User: How does an antibody grip a site where a loop's greasy tryptophan and isoleucine sit beside strands carrying both acidic and basic side chains? The target is a lactococcin 972 family bacteriocin from Bacillales.

Target: MKKMKYAVAACVLAMSFGTSANAATESTNSSALGKSFSSAWSKTVINTSTKTFKVGYNTSWINEDYTHTYHSGNSHTAYVKNTGSAQTLKGSAGSYAKAEIQHHSGTVYYSYTY

Starting Fv: VH: QVQLVQSGAEVKKPGASVKVSCKASGYTFTDYNMHWVRQAPGQGLEWMGYIIPESGSTSYHQNFKDRVTMTRDTSISTAYMELSRLRSDDTAVYYCARLSARSQRRRAMDIWGQGTTVTVSS VL: DIVMSQSPSSLSASVGDRVTITCKSSQSLYSDFHERNFLAWYQQKPGKSPKLLIYWASNRESGVPDRFSGSGSGTDFTLTISSLQPEDFATYYCQQPEGPWTFGQGTKLEIK

A model of the two together, with the target as the first chain:
């Protein structure tokens, strides 16, 4: 599992205070996943007994880009961004966070912080 | 303020065409789909179709598909609806309506133009 | 097309009355993905364009008085006006946004 915690700047550790000391961020995007928006799709990036990081493109009722996250023990954050907007949603331990935004063309970015 | 301002009333003969304009202001025109809805005298609302202003892509109700053309000019934030081969039963008020805020995905028309009366008479 | 049937077609009521208007759809409007019903209510006064009242079956649009409420799920929906005011004289429409978008035929509310 790759963690996005490469911050190369003086006092980077001080910048992370005020969050969990063990917070991790996993990120991907539609280009890295080899996905287009010609039809609906979903991709489960992480699925363990305690964690879910699922991303996709929904076309039922609304064309939208989404990040759905879950963590059994921690609060966590779902993030999705396209060229038109972004959404960040915090979820409680044991509940899903479902960030969903109307689709705009271009690369879509997804993150899960736990 | 957010508003949609439509072109003025039209009187047409059967067989003619009409082109109604809808100028948007107070928001980013290309971020919201534009719908067209008509209402014949004493009747309910009838959905005609929509245009995606960013791409120009359209979707039309089957009843209008071979007579309606929806276009836009993004440089002046204006949508257009053209209906050809007019008949007397095309007499109606024609509305443009914006699909609600993109980030909330309500799928409801939150801002409507004032309407354009089109009368088709022989 | 999803058919939207409203009842009644018209009614008369007095100021202060509780008014109920129903809307039935030929297919479910509930989205499993969104966990929501895609049903809107509009008010149209004579000579005016429609005004959005309710979205997602039960959510009031900003600026709409709280005497207006929406309820229901699946195929059966209700618009309620808890205490009718003189300015509520209008025609009310339900609407669904799947495939070809469709409206109910309208309910004309006349105040005695």
């Amino acid at each position: 599992m790759k963690k996005m915690k490469y911050a190369v700047a003086a006092c980077v550790l001080a910048m992370s205070f005020g969050t969990s000391a063990n917070a991790a961020t996993e990120s991907t995007n539609s280009s890295a996943l080899g996905k287009s928006f010609s039809s609906a799709w979903s991709k489960t990036v992480i699925n363990t007994s305690t964690k879910t990081f699922k991303v996709g493109y929904n076309t039922s009722w609304i064309n939208e880009d989404y990040t759905h996250t879950y963590h059994s023990g921690n609060s966590h954050t779902a993030y999705v961004k396209n060229t038109g907007s972004a959404q960040t949603l915090k979820g409680s331990a044991g509940s899903y966070a479902k960030a969903e935004i109307q689709h705009h063309s271009g690369t879509v970015y997804y993150s899960y912080t736990y | 303020q957010v508003q949609l301002v439509q072109s003025g009333a039209e009187v047409k003969k059967p067989g003619a065409s009409v082109k109604v304009s809808c100028k948007a202001s107070g928001y980013t025109f290309t971020d919201y789909n534009m719908h067209w809805v008509r209402q014949a005298p004493g009747q309910g609302l009838e959905w005609m179709g929509y245009i995606i202003p960013e791409s120009g892509s359209t979707s039309y109700h089957q009843n209008f598909k071979d007579r309606v053309t929806m276009t836009r000019d993004t440089s002046i934030s204006t949508a257009y609806m053209e209906l050809s081969r007019l008949r007397s039963d095309d007499t109606a008020v024609y509305y443009c309506a914006r699909l609600s805020a993109r980030s909330q995905r309500r799928r409801a028309m939150d801002i409507w133009g004032q309407g354009t009366t089109v009368t088709v008479s022989s | 097309d999803i058919v939207m049937s409203q009842s009644p077609s018209s009614l008369s009521a007095s100021v202060g009355d509780r008014v109920t208007i129903t809307c039935k759809s030929s297919q479910s409007l509930y989205s499993d993905f969104h966990e929501r019903n895609f049903l809107a209510w509009y008010q149209q006064k004579p000579g005016k364009s429609p005004k959005l009242l309710i979205y997602w079956a039960s959510n009031r649009e900003s600026g709409v008085p709280d005497r207006f409420s929406g309820s229901g799920s699946g195929t059966d929906f209700t618009l309620t006006i808890s205490s009718l005011q003189p300015e509520d004289f209008a025609t009310y429409y339900c609407q669904q946004p799947e495939g070809p978008w469709t409206f109910g035929q309208g309910t004309k509310l006349e105040i005695k």

Model: It has to cover the nonpolar surface while giving any buried charges a partner. Every structure and outcome here is computed rather than measured. Numbering runs sequentially along each chain.

User: Evaluate the effect of heavy S57→G + light E35→D + light E98→Y on affinity.

Model: Predicted affinity decreases sharply. Originally, light E35 forms a salt bridge with target K98, light E98 rests against target W61, and heavy S57 has no steady contact. The mutant cannot be placed reliably, so the cause is unclear. The start remains the running best.

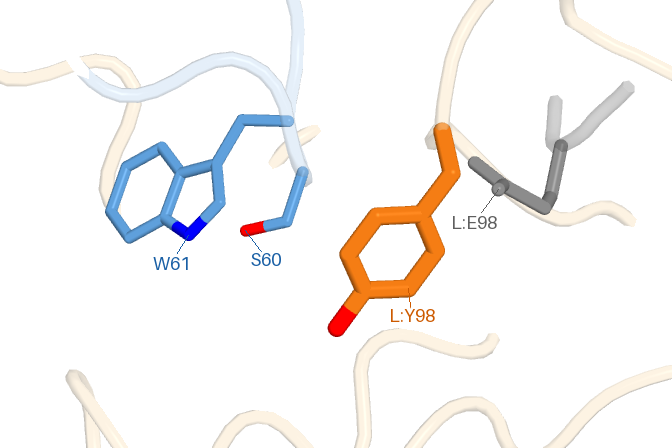
Light E98→Y near target S60 and W61, with the old side chain gray, the new one orange and target residues blue. Each close-up shows one of several predicted models, with close polar atoms joined by dashes; the text counts only contacts that most of the models share.

User: Quick check on light F38→W: gain, loss, or wash?

Model: A predicted gain, and the new running best. Both rings at this CDR-L1 position lie against target W61 and I62. The larger indole probably covers that nonpolar pair more fully.

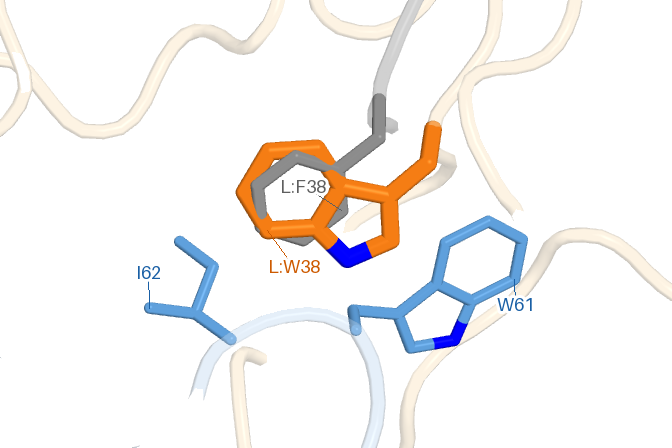
Light F38→W beside target W61 and I62.

User: Should I expect heavy R102→L + light E98→G to leave binding intact, or change it?

Model: Expect a change for the better, and both edits carry forward. Heavy 102 in CDR-H3 now only grazes target Q102, and light 98 in CDR-L3 likewise eases off target W61. Removing long charged side chains may relieve crowding or the cost of shedding water, but neither edit can be credited alone.

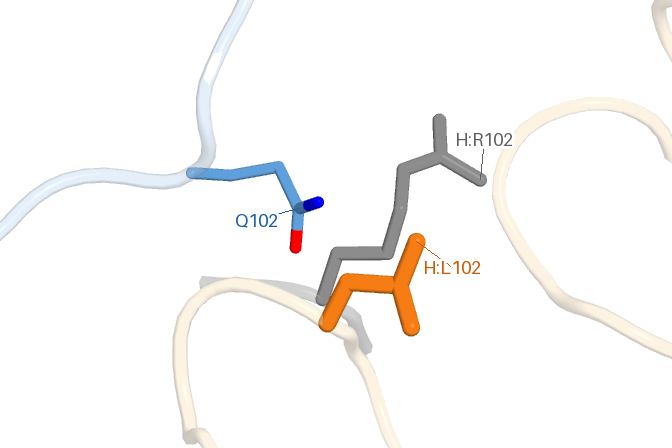
Heavy R102→L beside target Q102.

User: What does heavy R105→T + light G98→D do to affinity?

Model: Modelled affinity falls steeply, so both are dropped. Threonine keeps heavy R105's contact with target I62 but loses its salt bridges to target E64 and E100. Light D98 meets target W61, while light F33 loses touch with target E100. Leaving the acidic pair without a positive partner is a plausible cause, though the aspartate may contribute.

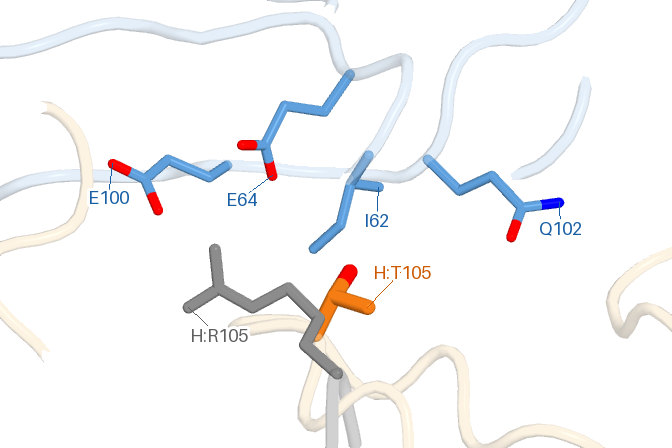
Heavy R105→T among target I62, E64, E100 and Q102.

User: Light F33→H + light G98→L: gain, loss, or wash?

Model: A large predicted loss, with no dependable bound arrangement. In the running best, light F33 nestles among target N58, Y66, H68 and E100, and light G98 skims target W61. Smaller, more polar histidine may suit that strand surface poorly, or leucine may crowd the loop.

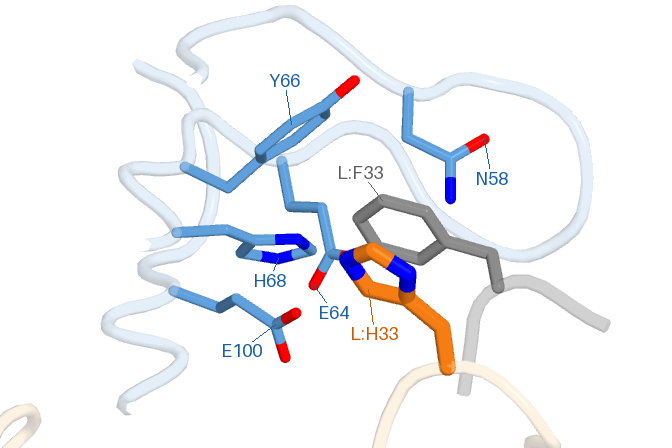
Light F33→H among target N58, E64, Y66, H68 and E100.

User: Would heavy E54→R + heavy R107→K + light W101→Y change binding?

Model: Yes, for the better in the prediction, making this the running best. Heavy K107 keeps arginine's hydrogen bond to the target W61 backbone and its contact with target I62, and also lies against that tryptophan. Heavy 54 and light 101 have no steady target contact before or after. This mutant cannot separate the three contributions.

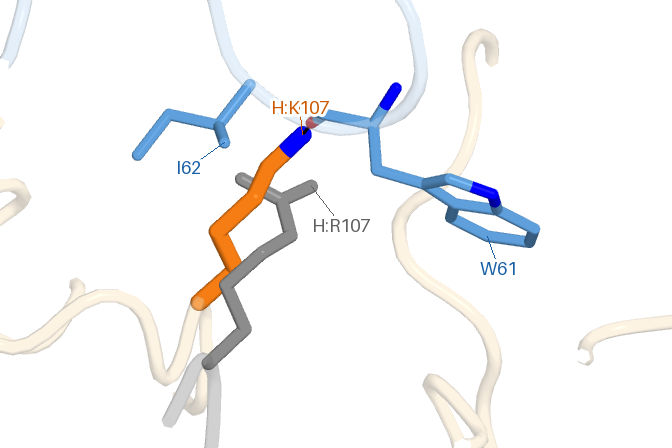
Heavy R107→K beside target W61 and I62.

User: Evaluate heavy S55→A.

Model: There is no discernible effect on predicted affinity. Neither side chain at this CDR-H2 position steadily engages the target, so the hydroxyl seems dispensable. Serine stays.

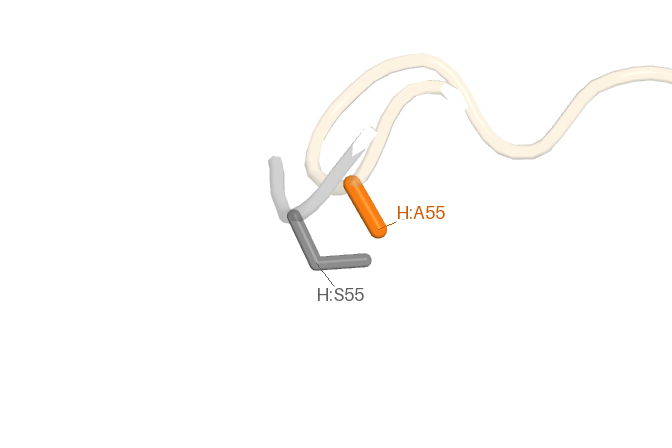
Heavy S55→A, with no target residue close enough to draw.

User: Is light S31→R a gain, a loss, or a wash?

Model: A large computed loss. Serine only brushes target W61, whereas arginine presses against it, and heavy K107 loses its packing there. The bulky newcomer may disturb the fit around the tryptophan, so an added contact need not help.

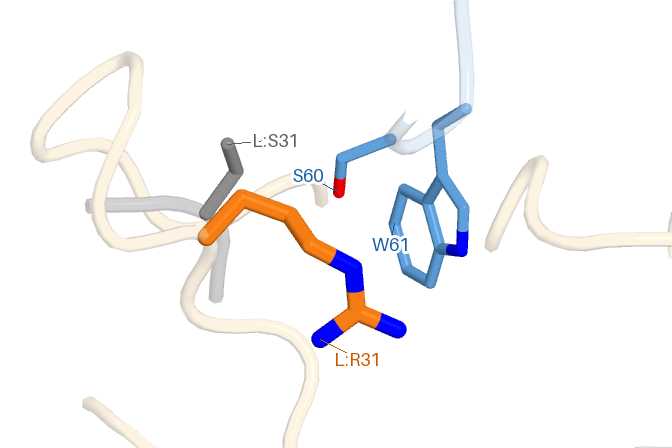
Light S31→R near target S60 and W61.

User: Should light L29→I + light G98→N leave binding intact?

Model: Expect it to become much worse. Isoleucine touches target W61 as leucine does, and asparagine leans on it where glycine hardly reaches. Those contacts don't explain the drop, though altered branching or crowding might.

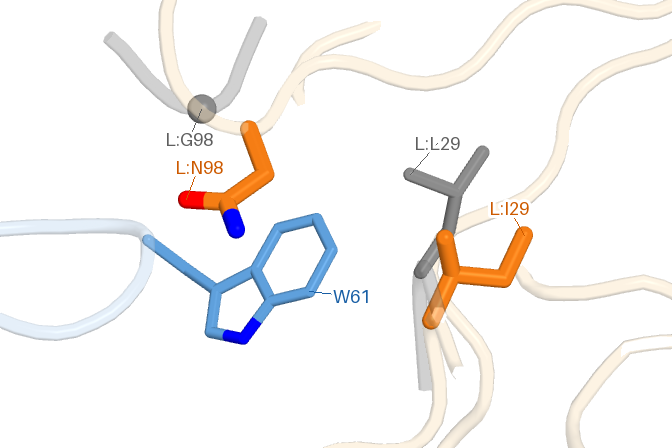
Light L29→I + light G98→N around target W61.

User: How does heavy L99→H affect affinity?

Model: Predicted affinity decreases. Neither residue at this CDR-H3 position steadily contacts the target, yet the binder shifts. Heavy N33 gains a hydrogen bond to target Q102, heavy I52 meets that glutamine as heavy L102 leaves it, and heavy R54 hydrogen-bonds to the target G84 backbone. Meanwhile, heavy R105 loses both salt bridges. The leucine may support the loop shape that positions this arginine.

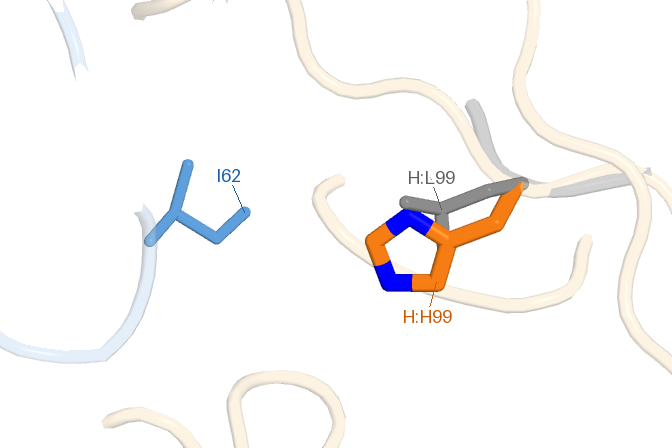
Heavy L99→H near target I62, with the old binder laid onto the new pose.

User: Quick check on heavy K107→I + light H34→K + light W38→L: gain, loss, or wash?

Model: A large predicted loss, with no trustworthy placement on the target. In the running best, heavy K107 and light W38 hold target W61 and I62, while light H34 hydrogen-bonds to target E64. Isoleucine lacks lysine's hydrogen-bonding tip, lysine has a different reach from histidine, and leucine covers less than tryptophan. Any of these could matter.

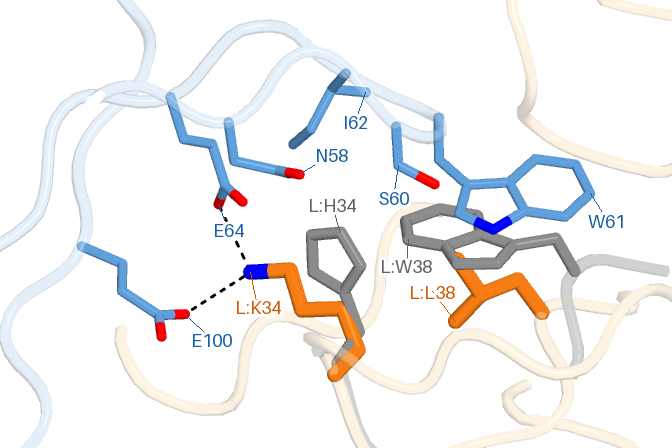
Light H34→K + light W38→L near target N58, S60, W61, I62, E64 and E100.

User: Does light D32→S preserve binding or change it?

Model: It leaves modelled binding intact. Although its CDR-L1 neighbours engage the target, this position makes no steady contact with either side chain. Aspartate stays.

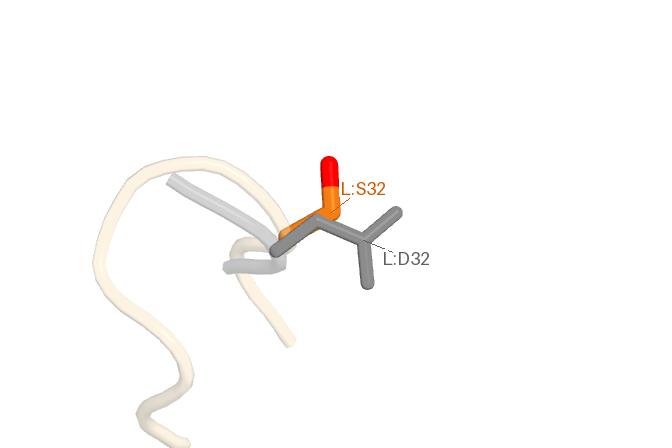
Light D32→S, with no target residue near enough to show.

User: Evaluate heavy S55→A + heavy K107→R.

Model: Computed affinity decreases. Heavy R107 still touches target I62 but loses the hydrogen bond and packing with target W61, while heavy R105 gains packing against target E100. Heavy 55 still has no steady contact, and its edit is neutral alone, which points to the arginine as the cause.

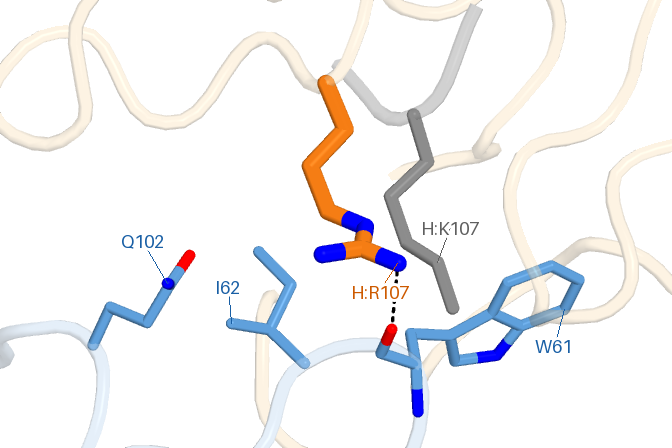
Heavy K107→R near target W61, I62 and Q102.

User: Gain, loss, or wash for light F33→S?

Model: A large predicted loss, and no convincing complex emerges. Serine is too small to replace a ring spanning target N58, Y66, H68 and E100. As a lone edit, it suggests that this phenylalanine anchors the binder on the strands.

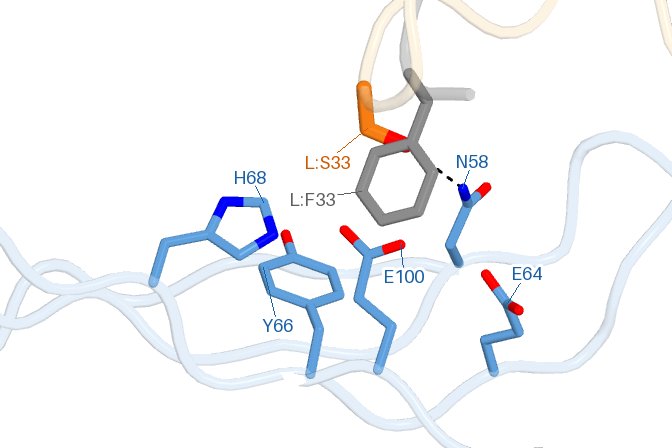
Light F33→S among target N58, E64, Y66, H68 and E100.

User: Should I expect heavy Q104→G + heavy K107→R to change binding?

Model: Expect a large change for the worse. Heavy Q104 has no steady contact, while glycine grazes target E64 and E100 in a shifted pose. Heavy R107 keeps only target I62, light P97 leaves target W61, and heavy R105 loses its bridge to target E64. Glycine may loosen CDR-H3, compounding the loss of lysine.

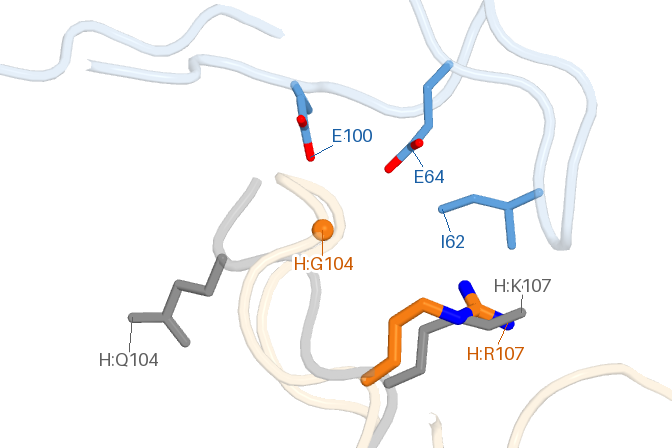
Heavy Q104→G + heavy K107→R near target I62, E64 and E100, with the old binder laid onto the new pose.

User: What is the effect of light P100→E on affinity?

Model: Nothing discernible is predicted. Neither residue at this CDR-L3 position steadily touches the target, which may be why the charge is tolerated. Proline stays.

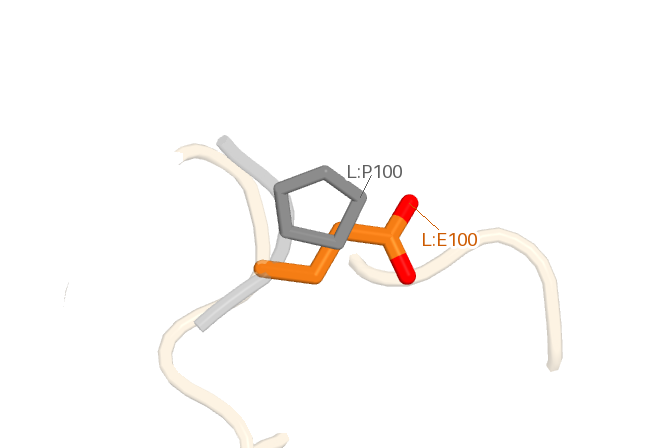
Light P100→E, with no target residue within drawing range.

User: Heavy K107→R + light E35→D + light W38→F: gain, loss, or wash?

Model: A large modelled loss. Light D35, shorter than glutamate, no longer bridges to target K98. Heavy R107 lets go of target W61, and heavy R105 loses its bridge to target E64. Light F38 still meets target W61 and I62. Two edits restore residues that already look less favorable, so the aspartate's share is uncertain.

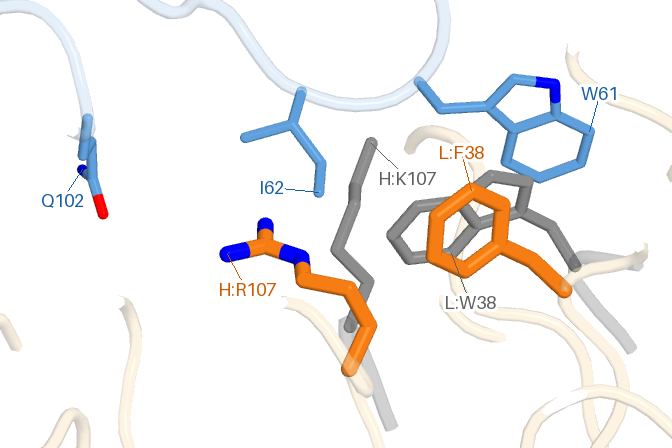
Heavy K107→R + light W38→F near target W61, I62 and Q102.

User: Which design comes out best overall?

Model: The one carrying heavy E54→R + heavy R102→L + heavy R107→K + light F38→W + light E98→G + light W101→Y. It is predicted to bind far better than the start, with moderate confidence in its interface.

Final Fv: VH: QVQLVQSGAEVKKPGASVKVSCKASGYTFTDYNMHWVRQAPGQGLEWMGYIIPRSGSTSYHQNFKDRVTMTRDTSISTAYMELSRLRSDDTAVYYCARLSALSQRRKAMDIWGQGTTVTVSS VL: DIVMSQSPSSLSASVGDRVTITCKSSQSLYSDFHERNWLAWYQQKPGKSPKLLIYWASNRESGVPDRFSGSGSGTDFTLTISSLQPEDFATYYCQQPGGPYTFGQGTKLEIK

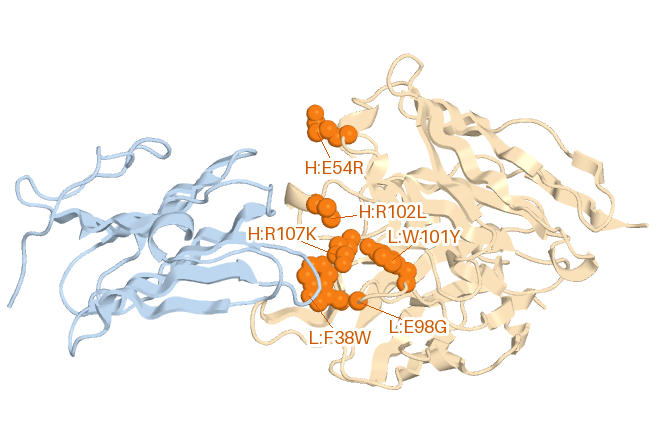
The whole final complex, with the target pale blue, the binder pale orange and side chains that differ from the start as orange spheres.

User: So what does this target want from a binder?

Model: The predictions favor a close fit around target W61 and I62. Tryptophan at light 38 and lysine at heavy 107 meet both, with the lysine also hydrogen-bonding to the loop's backbone, while light L29 and P97 flank the target tryptophan.

On the strands, they favor phenylalanine at light 33 and keeping partners for the charges: heavy R105 for target E64 and E100, light H34 for target E64, and light E35 for target K98. Heavy L102 rests by target Q102. Evidence for those last four positions comes from contacts and combined edits only.

They argue against a small polar residue at light 33, arginine at light 31 or heavy 107, and CDR-H3 edits that shift the pose, such as histidine at heavy 99. Glycine looks safest at light 98, although no mutant changes that position alone.